The target is a bacterial mannan-binding protein domain-containing protein.

Target sequence: MAKFTVDVPAGPIFNQEDAEKKCPIVCAAHLGKWNGQWTTVVPGAMSVCGCEYDTDNTGTTELILDVVAGPIWNQDDAKVKCPIVCASYGGEWTGEWHTPEETWGKMSVCQCKFKF

Starting minibinder sequence: DDDSDEKFYRFLARRVRVLRRLLRKVKRNPELRRENIFYAAFDAVQLRSLLRNVRRQGGDRRAYRRIYRPFRRLEREVDRLVREEFGN

Computed backbone of the complex, before any changes:
Amino acid sequence: MAKFTVDVPAGPIFNQEDAEKKCPIVCAAHLGKWNGQWTTVVPGAMSVCGCEYDTDNTGTTELILDVVAGPIWNQDDAKVKCPIVCASYGGEWTGEWHTPEETWGKMSVCQCKFKF
Amino acid sequence: DDDSDEKFYRFLARRVRVLRRLLRKVKRNPELRRENIFYAAFDAVQLRSLLRNVRRQGGDRRAYRRIYRPFRRLEREVDRLVREEFGN
Repeated sequence: MAKFTVDVPAGPIFNQEDAEKKCPIVCAAHLGKWNGQWTTVVPGAMSVCGCEYDTDNTGTTELILDVVAGPIWNQDDAKVKCPIVCASYGGEWTGEWHTPEETWGKMSVCQCKFKF
Repeated sequence: DDDSDEKFYRFLARRVRVLRRLLRKVKRNPELRRENIFYAAFDAVQLRSLLRNVRRQGGDRRAYRRIYRPFRRLEREVDRLVREEFGN
């Protein structure tokens, strides 16, 4: 399989220098490698980093994606909600979650692992 | 391998349905309009990149089009809402 890429949401990125600081970290947190590409999707609030994933010859593609969830208030709440959210999309919760500052107290994301 | 492709297409189709629901929430929940638009954009940009991979790989074109056509309409609506709410 050729290179598999995902545009991974990050906070705002203002210029190339900022992207070079942020995107390697964002991609690594999703077990990918920054491919040097970034773009802004929501001005002042959300940019994305292009993250590459090596596909190997196992025959199974694994992706780690952030999935929108309702509000999550703490780790105990996440342990209840995120397994259900991820399972509803056919994935497994990785144990990670966060709330973007723009949606604090209103919406959160669960990090889910998908095998295809 | 053929089974994996079908699972991936089902996953993508489910993501399109979720995006449609998020866009309905934008209309139905004015108090959360900004947040719901943000999350619709969040979901749409990931889905767009996943669909780009499927197109590049050259699999079942009929299955791809069944997902891409409705997604494209929703993506245009997301782009419009982002421009309106977040100042272009």

All structures and binding effects described here, however plausible, are computed predictions and have not been measured.

## Step 1: N53D

Asn53, in the binder's second helix, rests against target Phe4 and Thr5 and hydrogen-bonds to the Thr5 backbone. Applied to the starting design, our first incumbent, N53D is predicted to yield a looser binder. The variant cannot be placed reliably on the target. Aspartate matches asparagine in size but lacks its hydrogen-bond donor, which the target backbone may require.

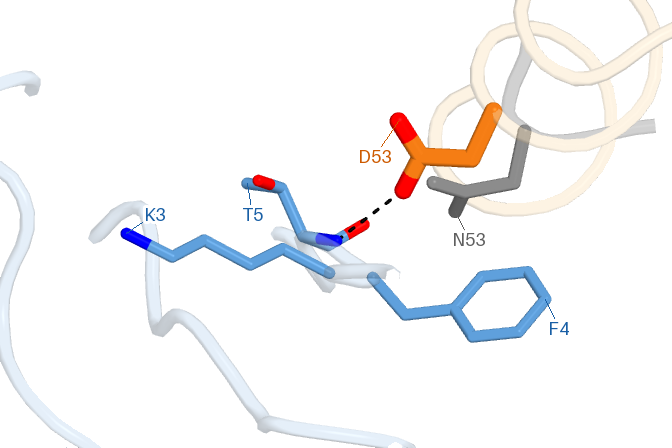
N53D near target Lys3, Phe4 and Thr5, with the old side chain gray, the new one orange and target residues blue. Here and below, any dashes link polar atoms that lie close in one sampled model; the text counts only contacts that most of the models share.

## Step 2: F8M, F38Y and Q57R

In the first helix, Phe8 contacts target Phe4, Leu63 and Phe116. In the second, Phe38 meets target Ala45, Met46 and Pro100, while Gln57 grazes target Phe4. Think of F8M, F38Y and Q57R together as a predicted upgrade to binding; the variant becomes the incumbent.

Met8 keeps both phenylalanines but loses Leu63, Tyr38 extends to target Glu102 and Thr103, and Arg57 settles against Phe4. Broader coverage may explain the gain, but no single substitution can be credited.

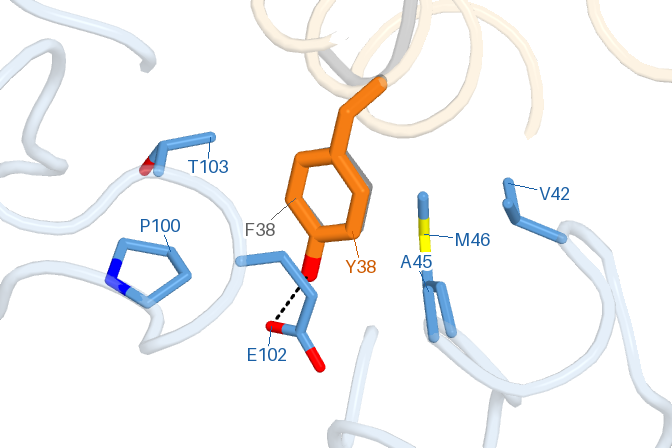
F38Y beside target Ala45, Met46, Pro100, Glu102 and Thr103.

## Step 3: S4R

Ser4, early in the first helix, touches target Phe116. What S4R does to predicted binding is strengthen it, and the substitution is carried forward. Arg4 retains Phe116 and hydrogen-bonds to the backbone of target Thr58 and Gly59. Elsewhere, binder Arg34 and Glu35 pick up target Trp104. Arginine's length and donor groups probably let it engage a loop beyond serine's reach.

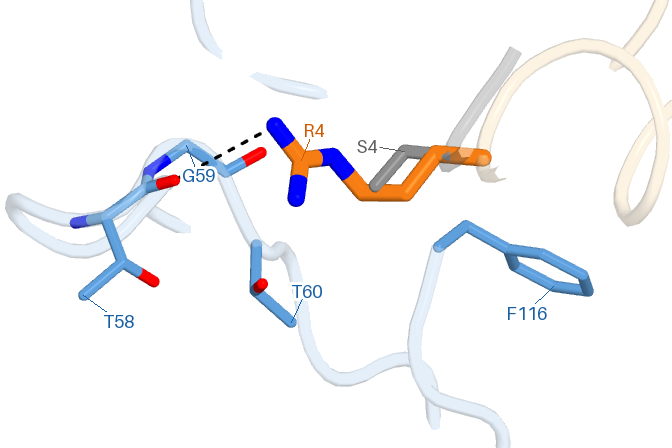
S4R with target Thr58, Gly59, Thr60 and Phe116.

## Step 4: R15L

Arg15, in the first helix, lies against target Tyr89. If the binder takes on R15L, its engagement with the target is expected to be severely impaired. No dependable complex emerges. An aromatic ring can interact favorably with arginine's flat, charged end, which leucine cannot imitate.

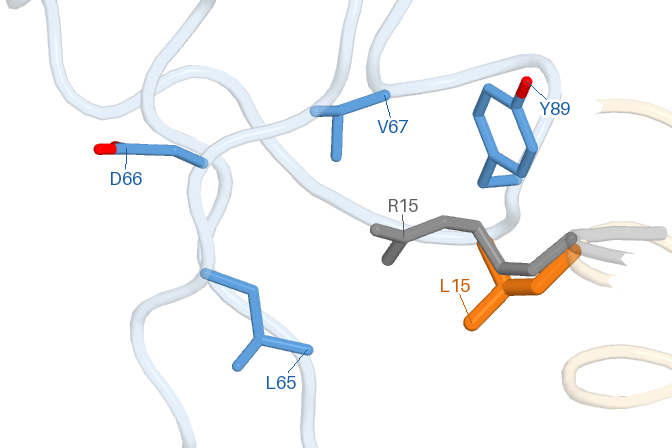
R15L overlaid on the incumbent's pose, near target Leu65, Asp66 and Tyr89.

## Step 5: R4E

Binder Arg4 bonds to the target backbone at Thr58 and Gly59 and contacts Phe116. Relative to the incumbent, R4E is predicted to bind worse. Glu4 keeps Phe116 and bonds to the Thr60 backbone instead, while the target's Trp104 contacts and a bond from binder Tyr38 to Glu102 disappear. The loop seems better served by a long donor than by an acid.

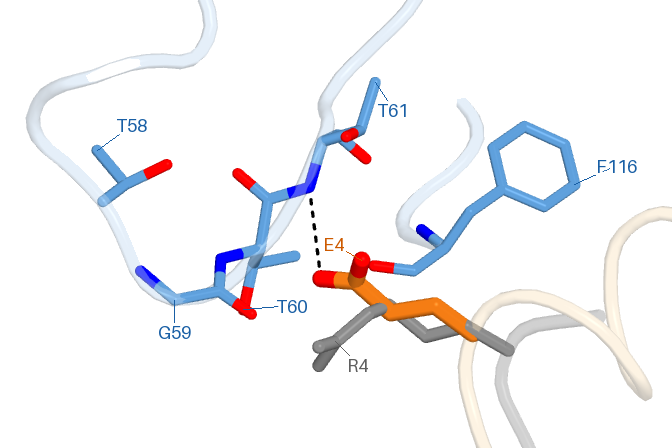
R4E with target Thr58, Gly59, Thr60, Thr61 and Phe116.

## Step 6: F42L

Phe42, in the second helix, spans target Pro9, Met46, Asp66 and Val109. Applied to the incumbent, F42L yields a much looser binder in the prediction. Leu42 reaches only Pro9 and Met46, and other contacts shift. Leucine is also hydrophobic, so the loss suggests that this site needs the breadth of a ring.

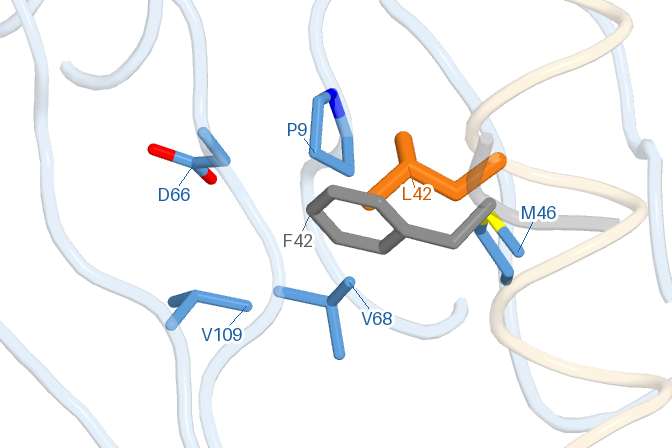
F42L among target Pro9, Met46, Asp66, Val68 and Val109.

## Step 7: Y38L

Tyr38, in the second helix, contacts target Ala45, Met46 and Thr103 and hydrogen-bonds to Glu102. Think of Y38L as a major downgrade to predicted binding. Leu38 gives up these partners for target Val42 and Trp104. Without a ring or hydroxyl, it apparently cannot bridge the nonpolar patch and the polar loop.

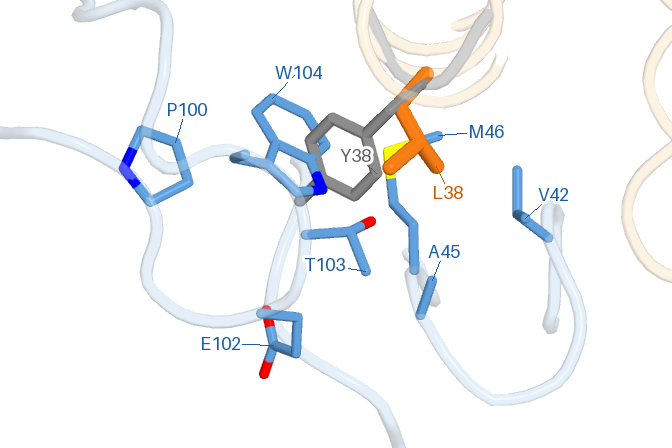
Y38L near target Val42, Ala45, Met46, Glu102, Thr103 and Trp104.

## Step 8: R14I, E35A and Y38W

Arg14, in the first helix, lies against target Ser88 and Tyr89 and bonds to the Ser88 backbone. In the second, Glu35 touches target Thr103, Trp104 and Lys106, and Tyr38 bonds to Glu102. What R14I, E35A and Y38W do to predicted binding is weaken it sharply. The variant's position on the target is uncertain. Lost polar contacts or tryptophan's bulk could be responsible, and this step cannot separate them.

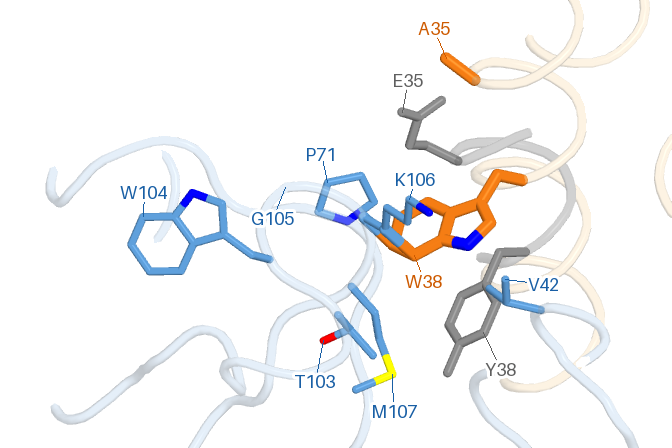
Y38W and E35A near target Val42, Thr103, Trp104, Lys106 and Met107.

## Step 9: L50V

Leu50, in the second helix, rests on target Phe4. If the binder takes on L50V, its engagement is predicted to be greatly impaired. Val50 still touches Phe4, but binder Arg4 loses its bond to target Thr58, and binder Lys7 lets go of Lys115 and Phe116. Shorter and less suited to helices, valine may disturb how the neighboring first helix sits.

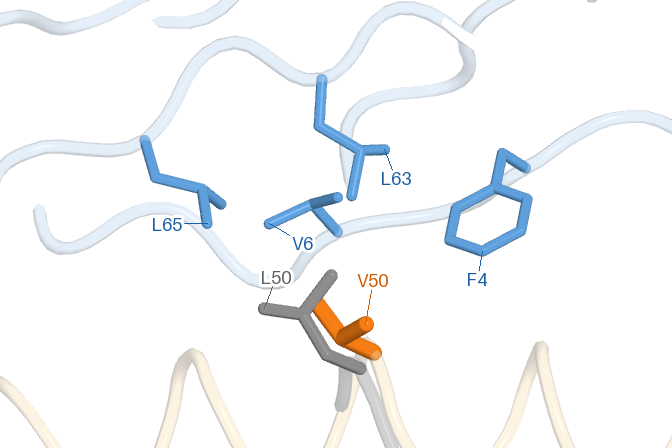
L50V with target Phe4, Val6, Leu63 and Leu65.

## Step 10: Y39A

Tyr39, in the second helix, contacts target Val68, Thr103, Met107 and Val109 and bonds to the backbone of Met107 and Ser108. Relative to the incumbent, Y39A is predicted to bind better, and it becomes the new incumbent.

Ala39 touches only Met107, which binder Tyr38 now reaches too, and the contacts with target Trp104 vanish. These changes do not readily explain the gain. Perhaps the tyrosine crowds the site; an extensive set of contacts need not be a favorable one.

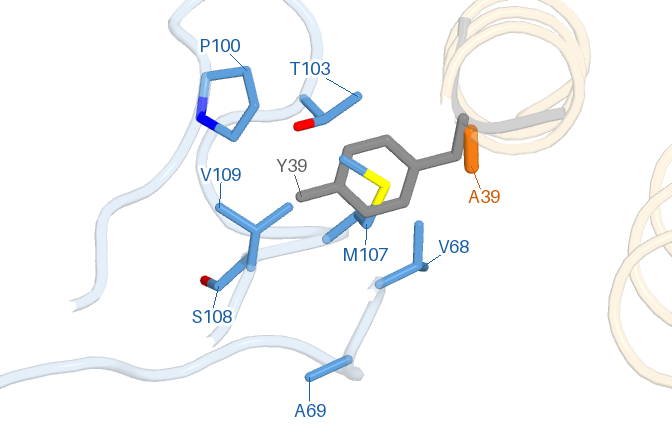
Y39A near target Val68, Pro100, Thr103, Met107, Ser108 and Val109.

## Step 11: R14L

Binder Arg14 leans on target Tyr89 and bonds to the Ser88 backbone. Applied to this binder, R14L is predicted to yield a far looser complex, with no trustworthy pose. Leucine cannot make that bond. The isoleucine in step 8 cannot either, so losing the bond may contribute to both results.

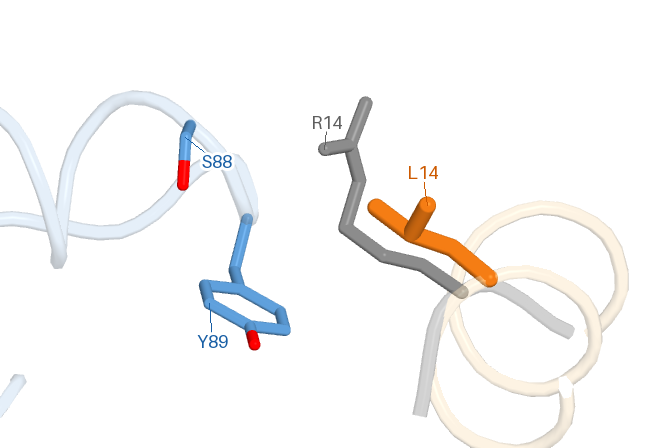
R14L overlaid on the incumbent's pose, beside target Ser88 and Tyr89.

## Step 12: K7F

Lys7, in the first helix, bonds to the backbone of target Lys115 and lies along Phe116. Think of K7F as a steep downgrade to expected binding. The prediction settles on no reliable arrangement. Lysine offers a flexible nonpolar stem with a donor at its tip, a combination that a rigid ring presumably cannot replace.

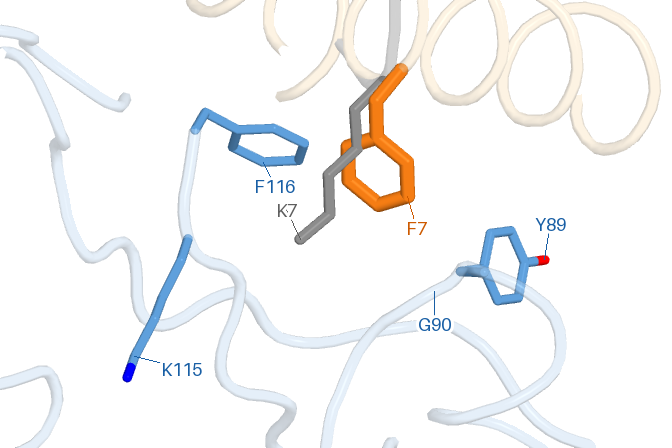
K7F overlaid on the incumbent's pose, near target Tyr89, Lys115 and Phe116.

## Step 13: V45Y

Val45, in the second helix, meets target Val41 and Val48. What V45Y does to predicted binding is leave it about as is, so valine stays. Tyr45 keeps only Val41, while binder Phe86 gains target Ala45. The position seems to have room for a larger side chain without rewarding it.

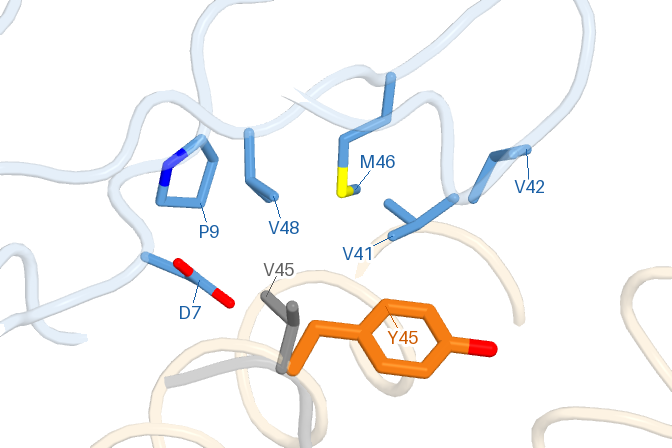
V45Y among target Asp7, Pro9, Val41, Met46 and Val48.

## Step 14: F11E

Phe11, in the first helix, nestles among target Leu65, Tyr89, Phe114 and Phe116. If the binder takes on F11E, its modelled engagement is badly impaired. No convincing bound structure results. Burying a carboxylate among these nonpolar and aromatic groups would strip away its water with little compensation.

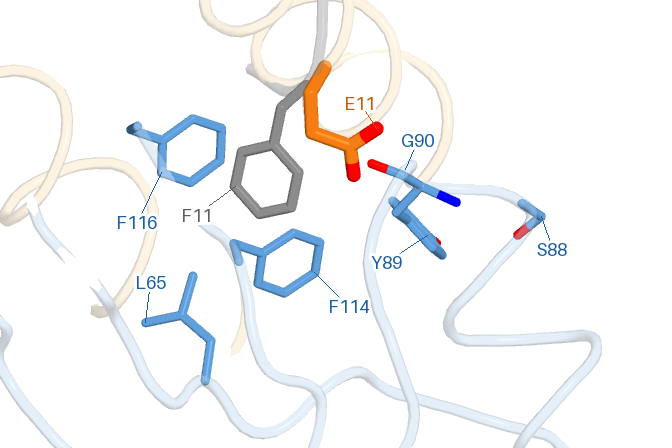
F11E overlaid on the incumbent's pose, among target Leu65, Tyr89, Phe114 and Phe116.

## Step 15: R52K

Arg52, in the second helix, forms a salt bridge with target Asp7 in the starting design but only brushes it in the incumbent. Relative to the incumbent, R52K is expected to bind about the same, and it is not adopted. Lys52 has no persistent partner, and contacts from binder Arg14 and Val18 lapse elsewhere. The link to Asp7 appears to contribute little by now.

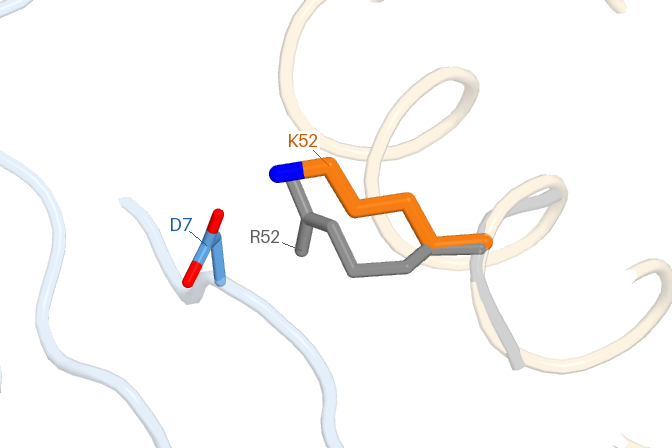
R52K near target Asp7.

## Step 16: V45K

Binder Val45 still sits against target Val41 and Val48. Applied here, V45K yields a looser binder in the model. Lys45 keeps both valines and adds a salt bridge to target Asp7, while binder Gln46 loses Pro9. Since tyrosine is tolerated, charge is a likelier problem than size: the bridge may not repay the cost of partly burying it.

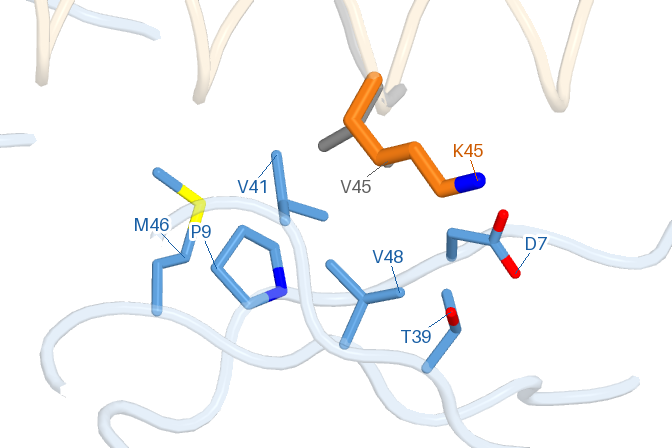
V45K among target Asp7, Pro9, Val41, Met46 and Val48.

## Step 17: L32R, A41S and F86K

Leu32, in a binder loop, touches target Lys106. Ala41, in the second helix, skims target Val41, Val42 and Met46, and Phe86, in the third, rests on Val42. Think of L32R, A41S and F86K together as a large predicted downgrade. The complex becomes poorly defined. Each substitution makes a nonpolar position polar, and their effects cannot be separated here.

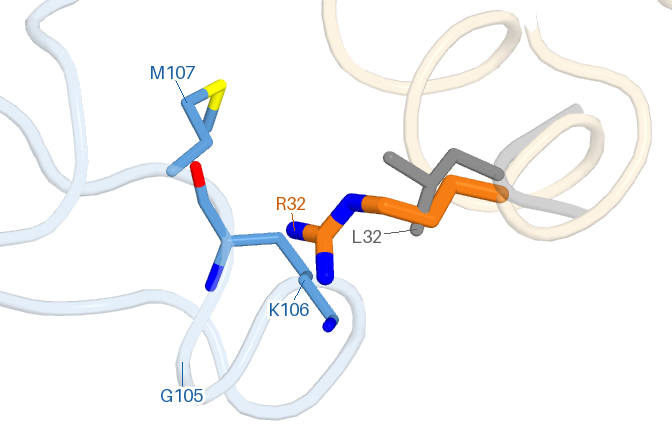
L32R overlaid on the incumbent's pose, near target Gly105, Lys106 and Met107.

## Step 18: L32R

The loop residue Leu32, against target Lys106, now changes alone. What L32R does to predicted binding is leave it roughly unchanged, and leucine stays. Arg32 maintains the contact despite the like charges, perhaps because water screens them. The loss in step 17 therefore points to A41S, F86K or the combination.

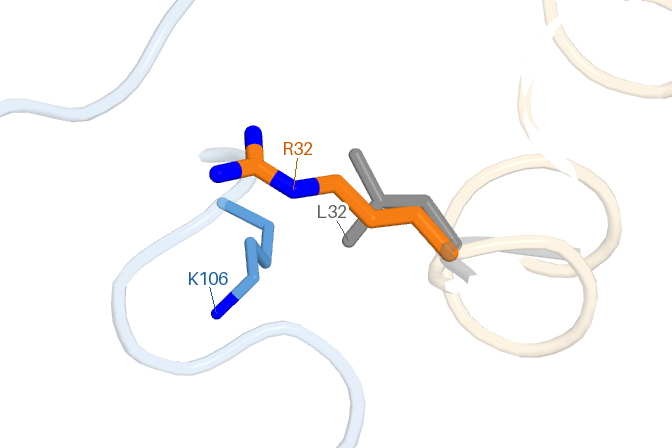
L32R beside target Lys106.

## Step 19: F11L

Binder Phe11 occupies the pocket of target Leu65, Tyr89, Phe114 and Phe116. If the binder takes on F11L, its engagement is expected to be strongly impaired. Leu11 retains only the phenylalanines, and binder Lys7 loses its bond to target Lys115. Together with F11E, this suggests that the pocket needs aromatic size and shape as well as hydrophobicity.

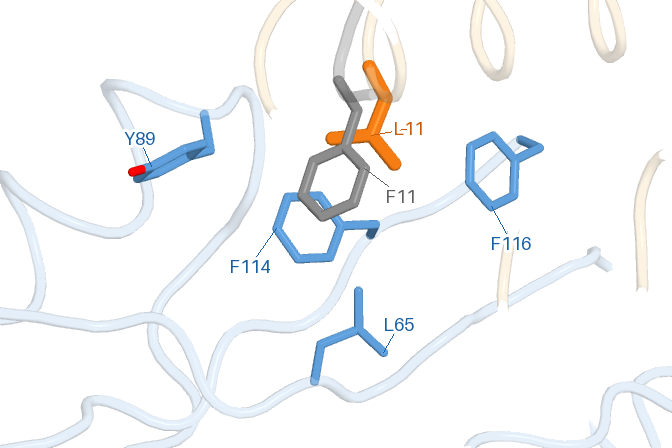
F11L among target Leu65, Tyr89, Phe114 and Phe116.

## What the target wants

The best design is the incumbent from step 10, carrying S4R, F8M, F38Y, Y39A and Q57R. It is predicted to bind far better than the starting design, with a confidently modelled interface.

Final sequence: DDDRDEKMYRFLARRVRVLRRLLRKVKRNPELRRENIYAAAFDAVQLRSLLRNVRRRGGDRRAYRRIYRPFRRLEREVDRLVREEFGN

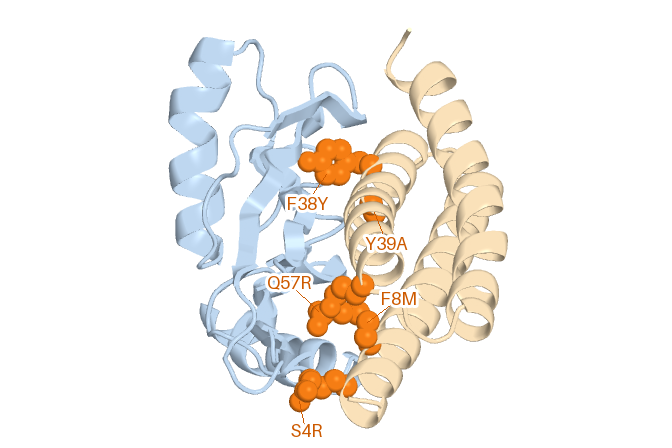
The final complex, with the target pale blue, the binder pale orange and side chains that differ from the start as orange spheres.

The predictions favor aromatic anchors on the binder: Phe11 in the target's Leu65, Tyr89, Phe114 and Phe116 pocket, Phe42 across its Pro9, Met46 and Val109, and Tyr38 between its Met46 and Glu102. Around these, they favor side chains that can donate hydrogen bonds to the target backbone, namely Arg4, Lys7, Arg14 and Asn53, along with Arg15 against target Tyr89.

Binder position 50 does better with leucine than valine, position 39 with alanine than tyrosine, and position 45 with an uncharged residue. Positions 32 and 52 tolerate the basic substitutions tried. The predictions argue against shrinking the anchors to leucine, placing acids at 4, 11 or 53, or making 7, 14 or 15 hydrophobic. More tentatively, they favor keeping Ala41 and Phe86 nonpolar beside target Val42.